Interviewer: What surface does this minibinder cover? The target is a nuclear transport factor 2 family protein from Lentzea.

Target: MSDIEAIRALTHRYALLLDTATSDGIEQVFSSDAVFDASAIDLPVLTGREAIRGFWHAVFDLTTHTAHTATNHIIDTEAGTGTHYLRAEMLYKDGSTTLITVLNTDTYQCTDDGWRITHRLVKPLLPLVRG

Starting binder: MEKLEGFSEEQVKLIEMYVDYAIEIARFAIGKEKAEKVLNVEAATAIVSDILQKPEGFPDDEKLAEALREAVKSAKEKYKKQ

The predicted pose of the binder on its target:
Amino acid sequence: MSDIEAIRALTHRYALLLDTATSDGIEQVFSSDAVFDASAIDLPVLTGREAIRGFWHAVFDLTTHTAHTATNHIIDTEAGTGTHYLRAEMLYKDGSTTLITVLNTDTYQCTDDGWRITHRLVKPLLPLVRG
Amino acid sequence: MEKLEGFSEEQVKLIEMYVDYAIEIARFAIGKEKAEKVLNVEAATAIVSDILQKPEGFPDDEKLAEALREAVKSAKEKYKKQ
């Protein structure tokens, strides 16, 4: 698997874990000190993989269905950086919905066991849609 | 002794973190104004109980109740700054 394919797979694995409501395997997506910065869409800055895991479980508890779709990847393996679009559709237990379309700007590092996301900055591409 | 005993300082910090995350997601889902109005200890208790997978009696622990009150208070102050 090429480095580009491995890094793209991280973004797909992120979506699959969330959409199947498990954090089993999060260690293969995020480094232990990873930062997830969603402040531009009024969500927290999460510092460390365990903070990310905690946030994921809060999502699992508040939602019944989610779908995250990652596309439009541009990856620079020498710099260890990349961007992609993420569309996230959420159905909450109270019946409300959200749809976001964001640009993720990621930093990656290659470890002995493969590539990891070390930083994700989330910025809106479209206004949040609430249902 | 059906009530949950006290929590360690680490456990209290996790409870505060989970309450903060759940409230941030609620603000995201239904907007800041509505989320501020539904922020209360009972809602925070339900979320923490689900996350920790604790049986009944868990929310009646006085140390947990204090931690939840402080988490709710902290979250409300954060909302006022935003």
């Amino acid at each position: 698997m090429s480095d580009i394919e491995a890094i793209r797979a991280l973004t797909h694995r992120y979506a699959l874990l969330l959409d199947t409501a498990t954090s089993d395997g999060i260690e293969q997506v995020f480094s232990s000190d990873a930062v997830f910065d969603a402040s531009a869409i009024d969500l927290p800055v999460l510092t460390g993989r365990e903070a990310i895991r905690g946030f994921w479980h809060a999502v699992f508890d508040l939602t019944t269905h989610t779908a995250h779709t990652a596309t439009n990847h541009i990856i620079d393996t020498e710099a260890g950086t990349g961007t992609h679009y993420l569309r996230a559709e959420m159905l909450y237990k109270d019946g409300s919905t959200t749809l976001i379309t964001v640009l993720n700007t990621d930093t990656y590092q290659c470890t002995d066991d493969g590539w990891r996301i070390t930083h994700r900055l989330v910025k809106p591409l479209l206004p949040l849609v609430r249902g | 002794m059906e009530k949950l005993e006290g929590f360690s300082e680490e456990q209290v910090k996790l409870i505060e973190m989970y309450v903060d995350y759940a409230i941030e997601i609620a603000r995201f889902a239904i907007g800041k104004e509505k989320a501020e109005k539904v922020l209360n200890v009972e809602a925070a208790t339900a979320i923490v109980s689900d996350i920790l997978q604790k049986p009944e009696g868990f929310p009646d622990d006085e140390k947990l109740a204090e931690a939840l009150r402080e988490a709710v208070k902290s979250a409300k102050e954060k909302y006022k700054k935003q």

Designer: A largely hydrophobic patch made of a helix and neighbouring strands and loops. In the binder's first helix, Y21 and I25 meet target F55, while F28 lies against target L43, T98, I100 and L128. Its third helix reaches target D61 and L62. All structures and binding effects here are computed, not measured in a laboratory.

Interviewer: The first mutant changes Q to E at position 11, K to A at 63 and K to Y at 76. How does it fare?

Designer: It ranks better and becomes the template, the design to build on. None of these residues keeps contact with the target, so the cause is unclear. Elsewhere, hydrogen bonds appear from binder Y21 to target A51's backbone, and from binder R27's backbone to target R130.

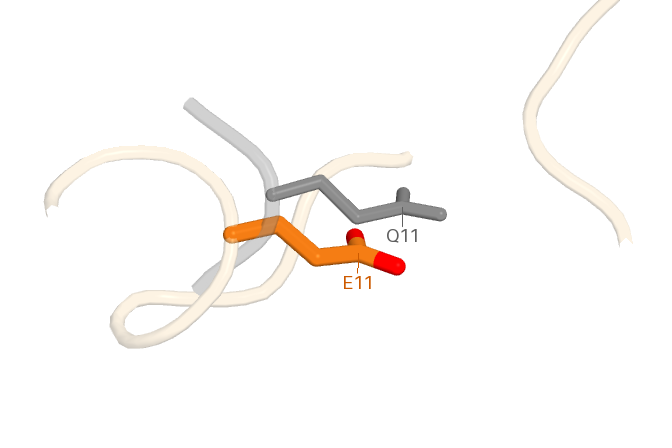
Position 11 changes from Q to E, with no target residue nearby; close-ups show old side chains gray, new ones orange and target residues blue. Throughout, dashed lines are the polar contacts of just the one model drawn; the description keeps to bonds found in a majority of the models.

Interviewer: What about R to D at position 27 and F to E at 28?

Designer: Predicted binding is far weaker, with no reliable placement of the binder. Burying a carboxylate where F28 meets hydrophobic side chains is probably costly, though either change could be responsible.

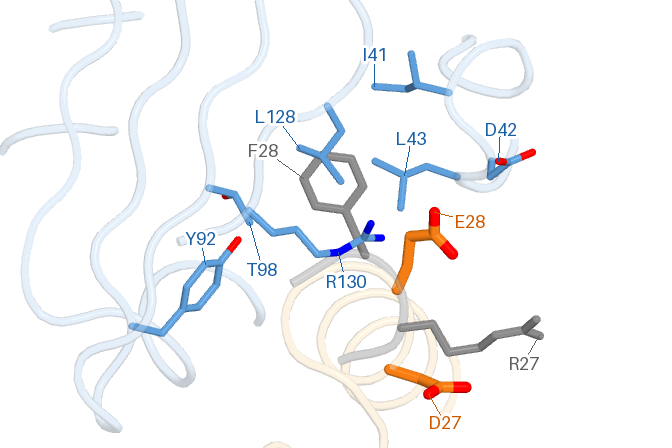
The changes at 27 and 28, with target L43, T98, L128 and R130.

Interviewer: And K to L at position 80 with Q to R at 82?

Designer: That ranks worse. Both newly gained hydrogen bonds disappear, but these positions stay off the interface, so the contacts don't explain why.

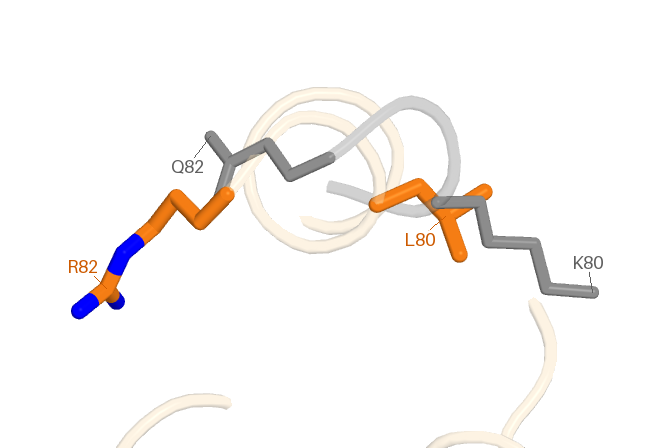
The changes at 80 and 82, with no target residue nearby.

Interviewer: Take E to P at position 9, I to L at 30 and I to L at 51.

Designer: Predicted binding is weaker. Binder I51 rests against target H57 and A58, whereas L51 loses touch, and the same hydrogen bonds go. Side-chain shape may matter, although proline could also disturb the first helix.

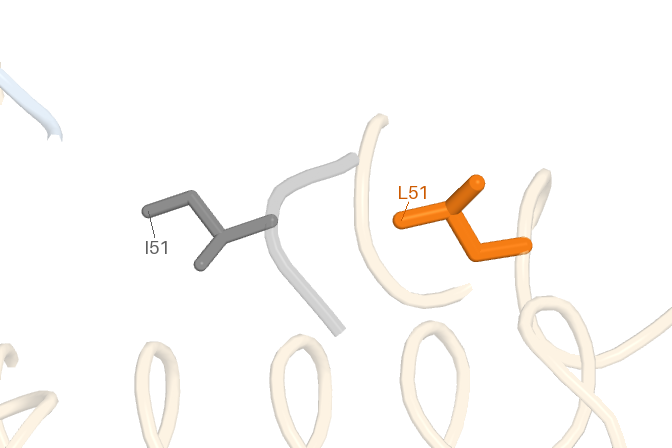
I to L at position 51, with the old binder overlaid on the new pose and no target residue nearby.

Interviewer: How about R to T at position 27 and G to A at 31?

Designer: The pair is predicted to destabilize the complex greatly, leaving its arrangement uncertain. In the template, R27 bonds to target R130 through its backbone and G31 grazes it. Perhaps this helix end needs glycine's flexibility, or threonine suits the helix poorly.

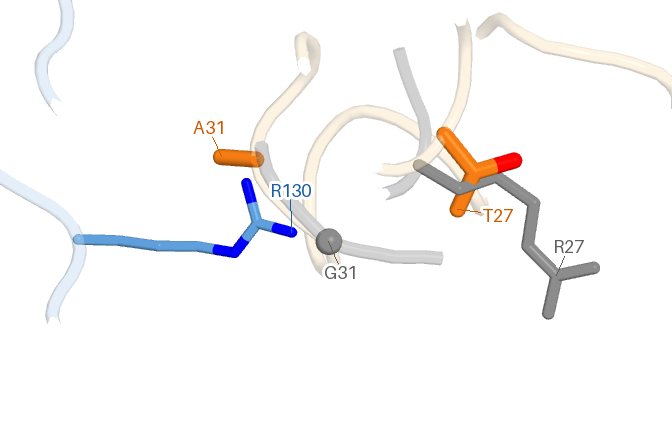
The changes at 27 and 31, beside target R130.

Interviewer: Y to H at position 21, with E to D at 24?

Designer: It ranks far worse. Binder Y21 spans target P44, L46, G54 and F55 and bonds to A51; histidine keeps only F55. Binder D24 still meets target P44, so the smaller ring is the likelier cause.

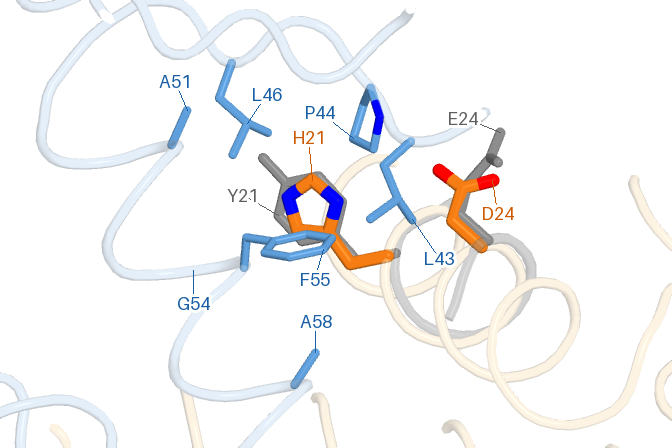
The changes at 21 and 24, with target P44, L46, A51 and F55.

Interviewer: Suppose we change Y to S at position 18, I to Y at 25 and F to V at 28.

Designer: Predicted binding is much weaker, and no dependable pose emerges. Serine and valine remove rings that cover the target, while tyrosine may crowd I25's place among target F55, A58, V59 and L62. Their effects can't be separated.

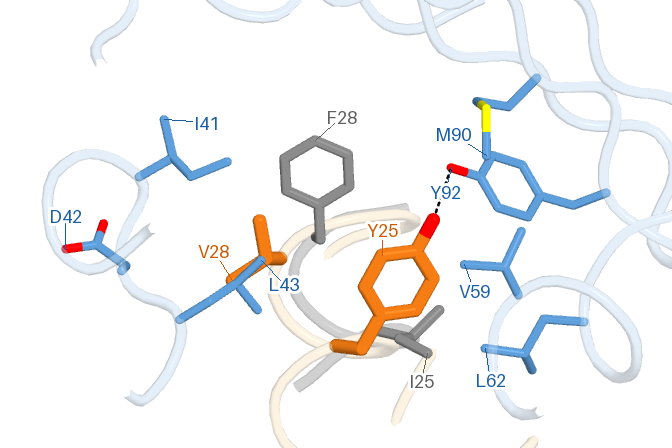
The changes at 25 and 28, with target L43, V59, L62 and Y92.

Interviewer: What happens with P to N at position 55 and Q to R at 82?

Designer: This mutant ranks far better and becomes the template. Unlike proline, binder N55 touches target H57, and binder Y18 now leans on that histidine and hydrogen-bonds to it. R82 stays away from the target. Removing proline plausibly lets the third helix settle differently, though that change isn't tested alone.

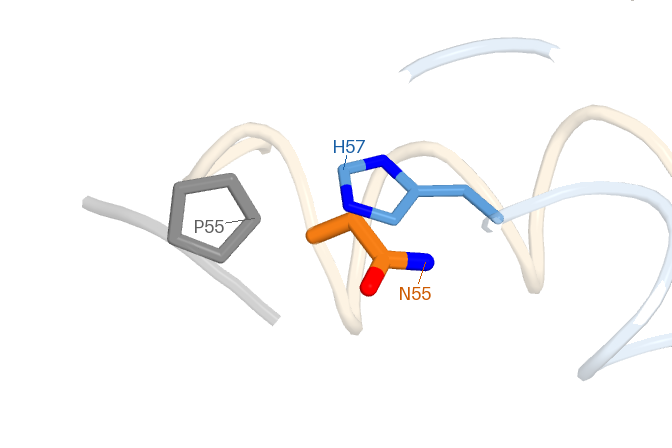
P to N at position 55 beside target H57, with the old binder overlaid on the new pose.

Interviewer: And A to F at position 22 with F to D at 28?

Designer: Predicted binding weakens sharply, without a trustworthy pose. Aspartate puts charge into F28's hydrophobic site, and a ring may not fit where binder A22 only brushes target L62.

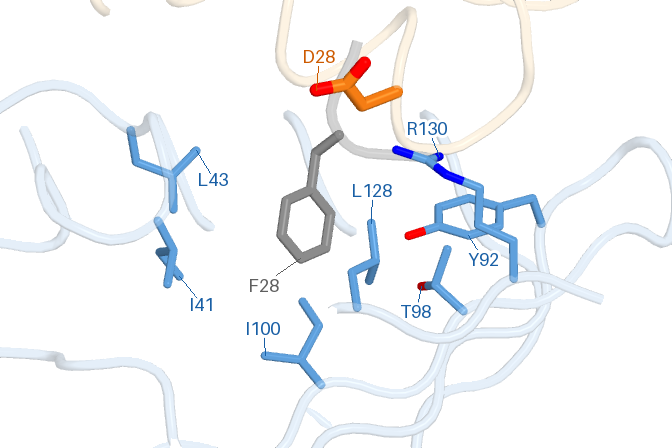
F to D at position 28, with target L43, T98, I100 and L128.

Interviewer: What of M to F at position 17 and F to Y at 28?

Designer: It ranks far worse, and the binder's placement is unresolved. Tyrosine adds just a hydroxyl, which may be awkward to bury. However, binder M17 skims target G54, and a rigid ring there could also interfere.

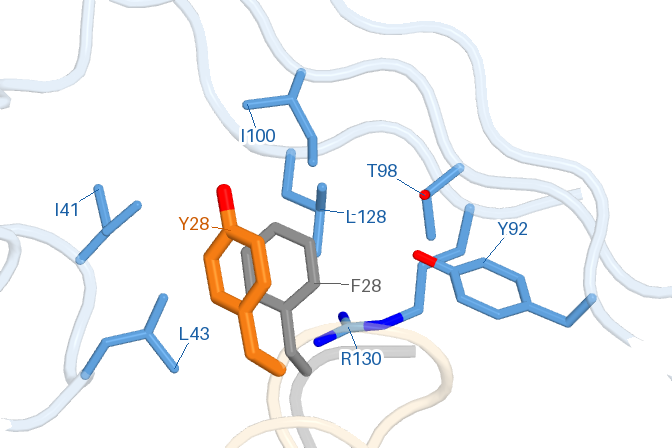
F to Y at position 28, with target L43, Y92, I100 and L128.

Interviewer: Consider Y to N at position 21, F to L at 28 and A to V at 29.

Designer: Together they are predicted to destabilize the complex severely, with no convincing arrangement. Both aromatic rings go, and valine adds bulk where binder A29 meets target Y92. Any of these could contribute.

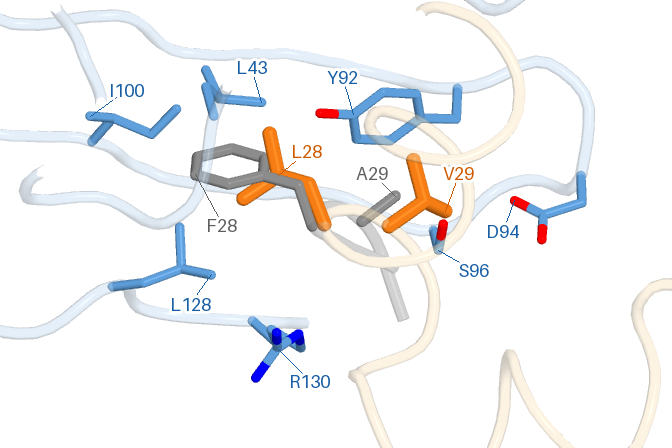
The changes at 28 and 29, with target L43, Y92, I100 and R130.

Interviewer: I to V at position 51, plus E to L at 56?

Designer: Predicted binding is far weaker. Binder V51 keeps target D61 but trades A58 for H57, while position 56 loses its light touch on H57. Binder Y18 also lets go of H57, suggesting a shifted fit.

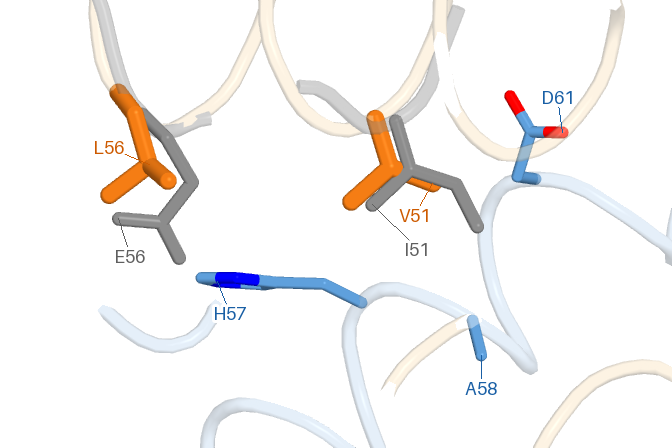
The changes at 51 and 56, with target H57, A58 and D61.

Interviewer: How do I to L at position 47 and K to P at 54 compare?

Designer: They rank far worse. Binder L47 still reaches target L62, but proline removes K54's salt bridge to target D61 and may distort the helix. Binder Y18 again loses target H57. The losses seem to outweigh any relief from K54 no longer sitting near target K93's like charge.

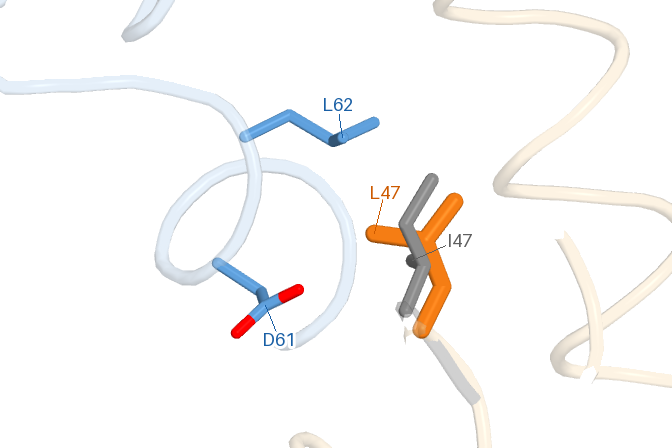
I to L at position 47, with target D61 and L62.

Interviewer: And G to M at position 31 with I to L at 51?

Designer: Predicted binding is much weaker, and the pose becomes uncertain. Methionine may crowd the turn near target R130, while leucine may fit target A58 and D61 less well than isoleucine. Neither change is isolated.

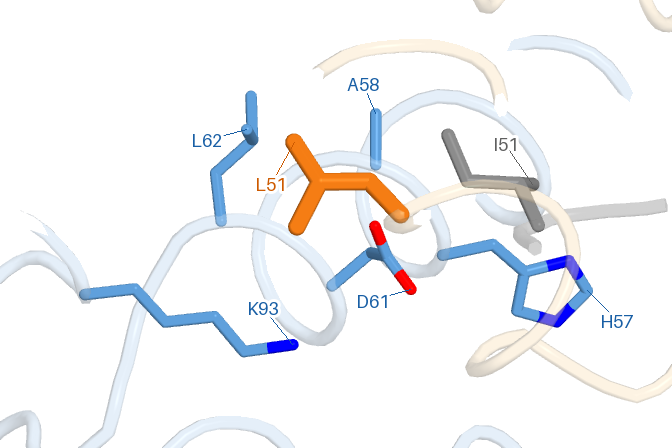
I to L at position 51, with target H57, A58 and D61 and the mutant overlaid on the template's pose.

Interviewer: Take A to S at position 22, I to K at 25 and F to Y at 28.

Designer: That ranks far worse. Binder S22 grazes target A58 instead of L62, K25 brings charge among hydrophobic residues, and Y28 keeps target L43 and L128 but loses T98 and I100. Hydrogen bonds to target A51 and R130 vanish too. Added polarity probably suits this patch poorly.

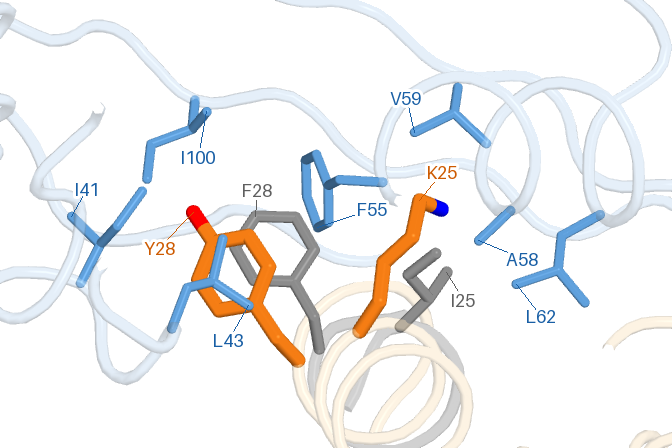
The changes at 25 and 28, with target L43, F55, V59 and L62.

Interviewer: What about E to Q at position 11 and N to P at 55?

Designer: Predicted binding is far weaker. Both restore starting residues. Position 11 stays off the interface, while binder P55 loses target H57 and Y18's hydrogen bond goes. Since R82 remains, this points to position 55 behind the earlier gain, though position 11 may contribute.

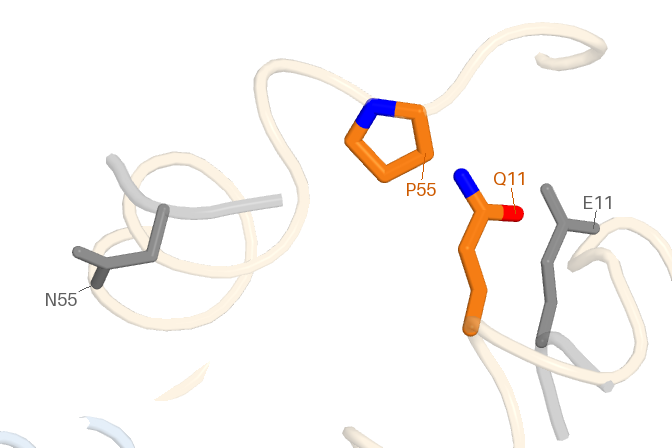
The changes at 11 and 55, with the old binder overlaid on the new pose and no target residue nearby.

Interviewer: Which design is best overall?

Designer: The current template, carrying E11, N55, A63, Y76 and R82. It ranks far better than the start, with a confidently predicted interface.

Final binder: MEKLEGFSEEEVKLIEMYVDYAIEIARFAIGKEKAEKVLNVEAATAIVSDILQKNEGFPDDEALAEALREAVKSAYEKYKKR

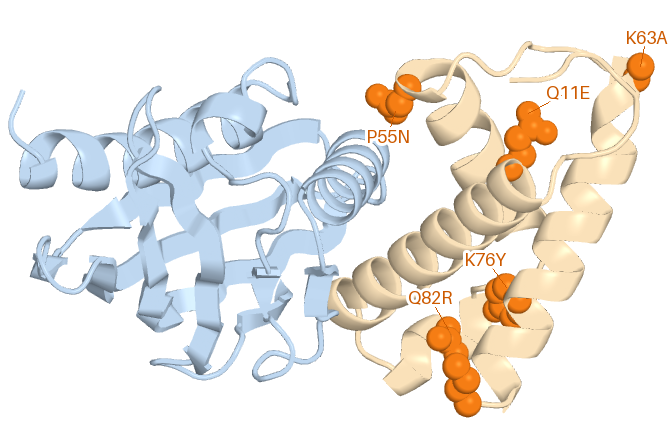
The final complex, with the target pale blue, the binder pale orange and side chains differing from the start as orange spheres.

Interviewer: So what does this target want from a binder?

Designer: The predictions favor a hydrophobic first-helix face: tyrosine at 21 reaching target F55 and A51, isoleucine at 25 against V59 and L62, and phenylalanine at 28 against L43, I100 and L128. Around it, they favor binder Y18 and N55 at target H57, isoleucines at 47 and 51 against target L62 and A58, and binder K54 pairing with target D61.

Because the changes come in groups, single-position preferences remain inferences. Still, the predictions argue against charged or polar replacements at 25 and 28, smaller side chains at 21, extra bulk at 22, 29 and 31, and proline at 54 or 55.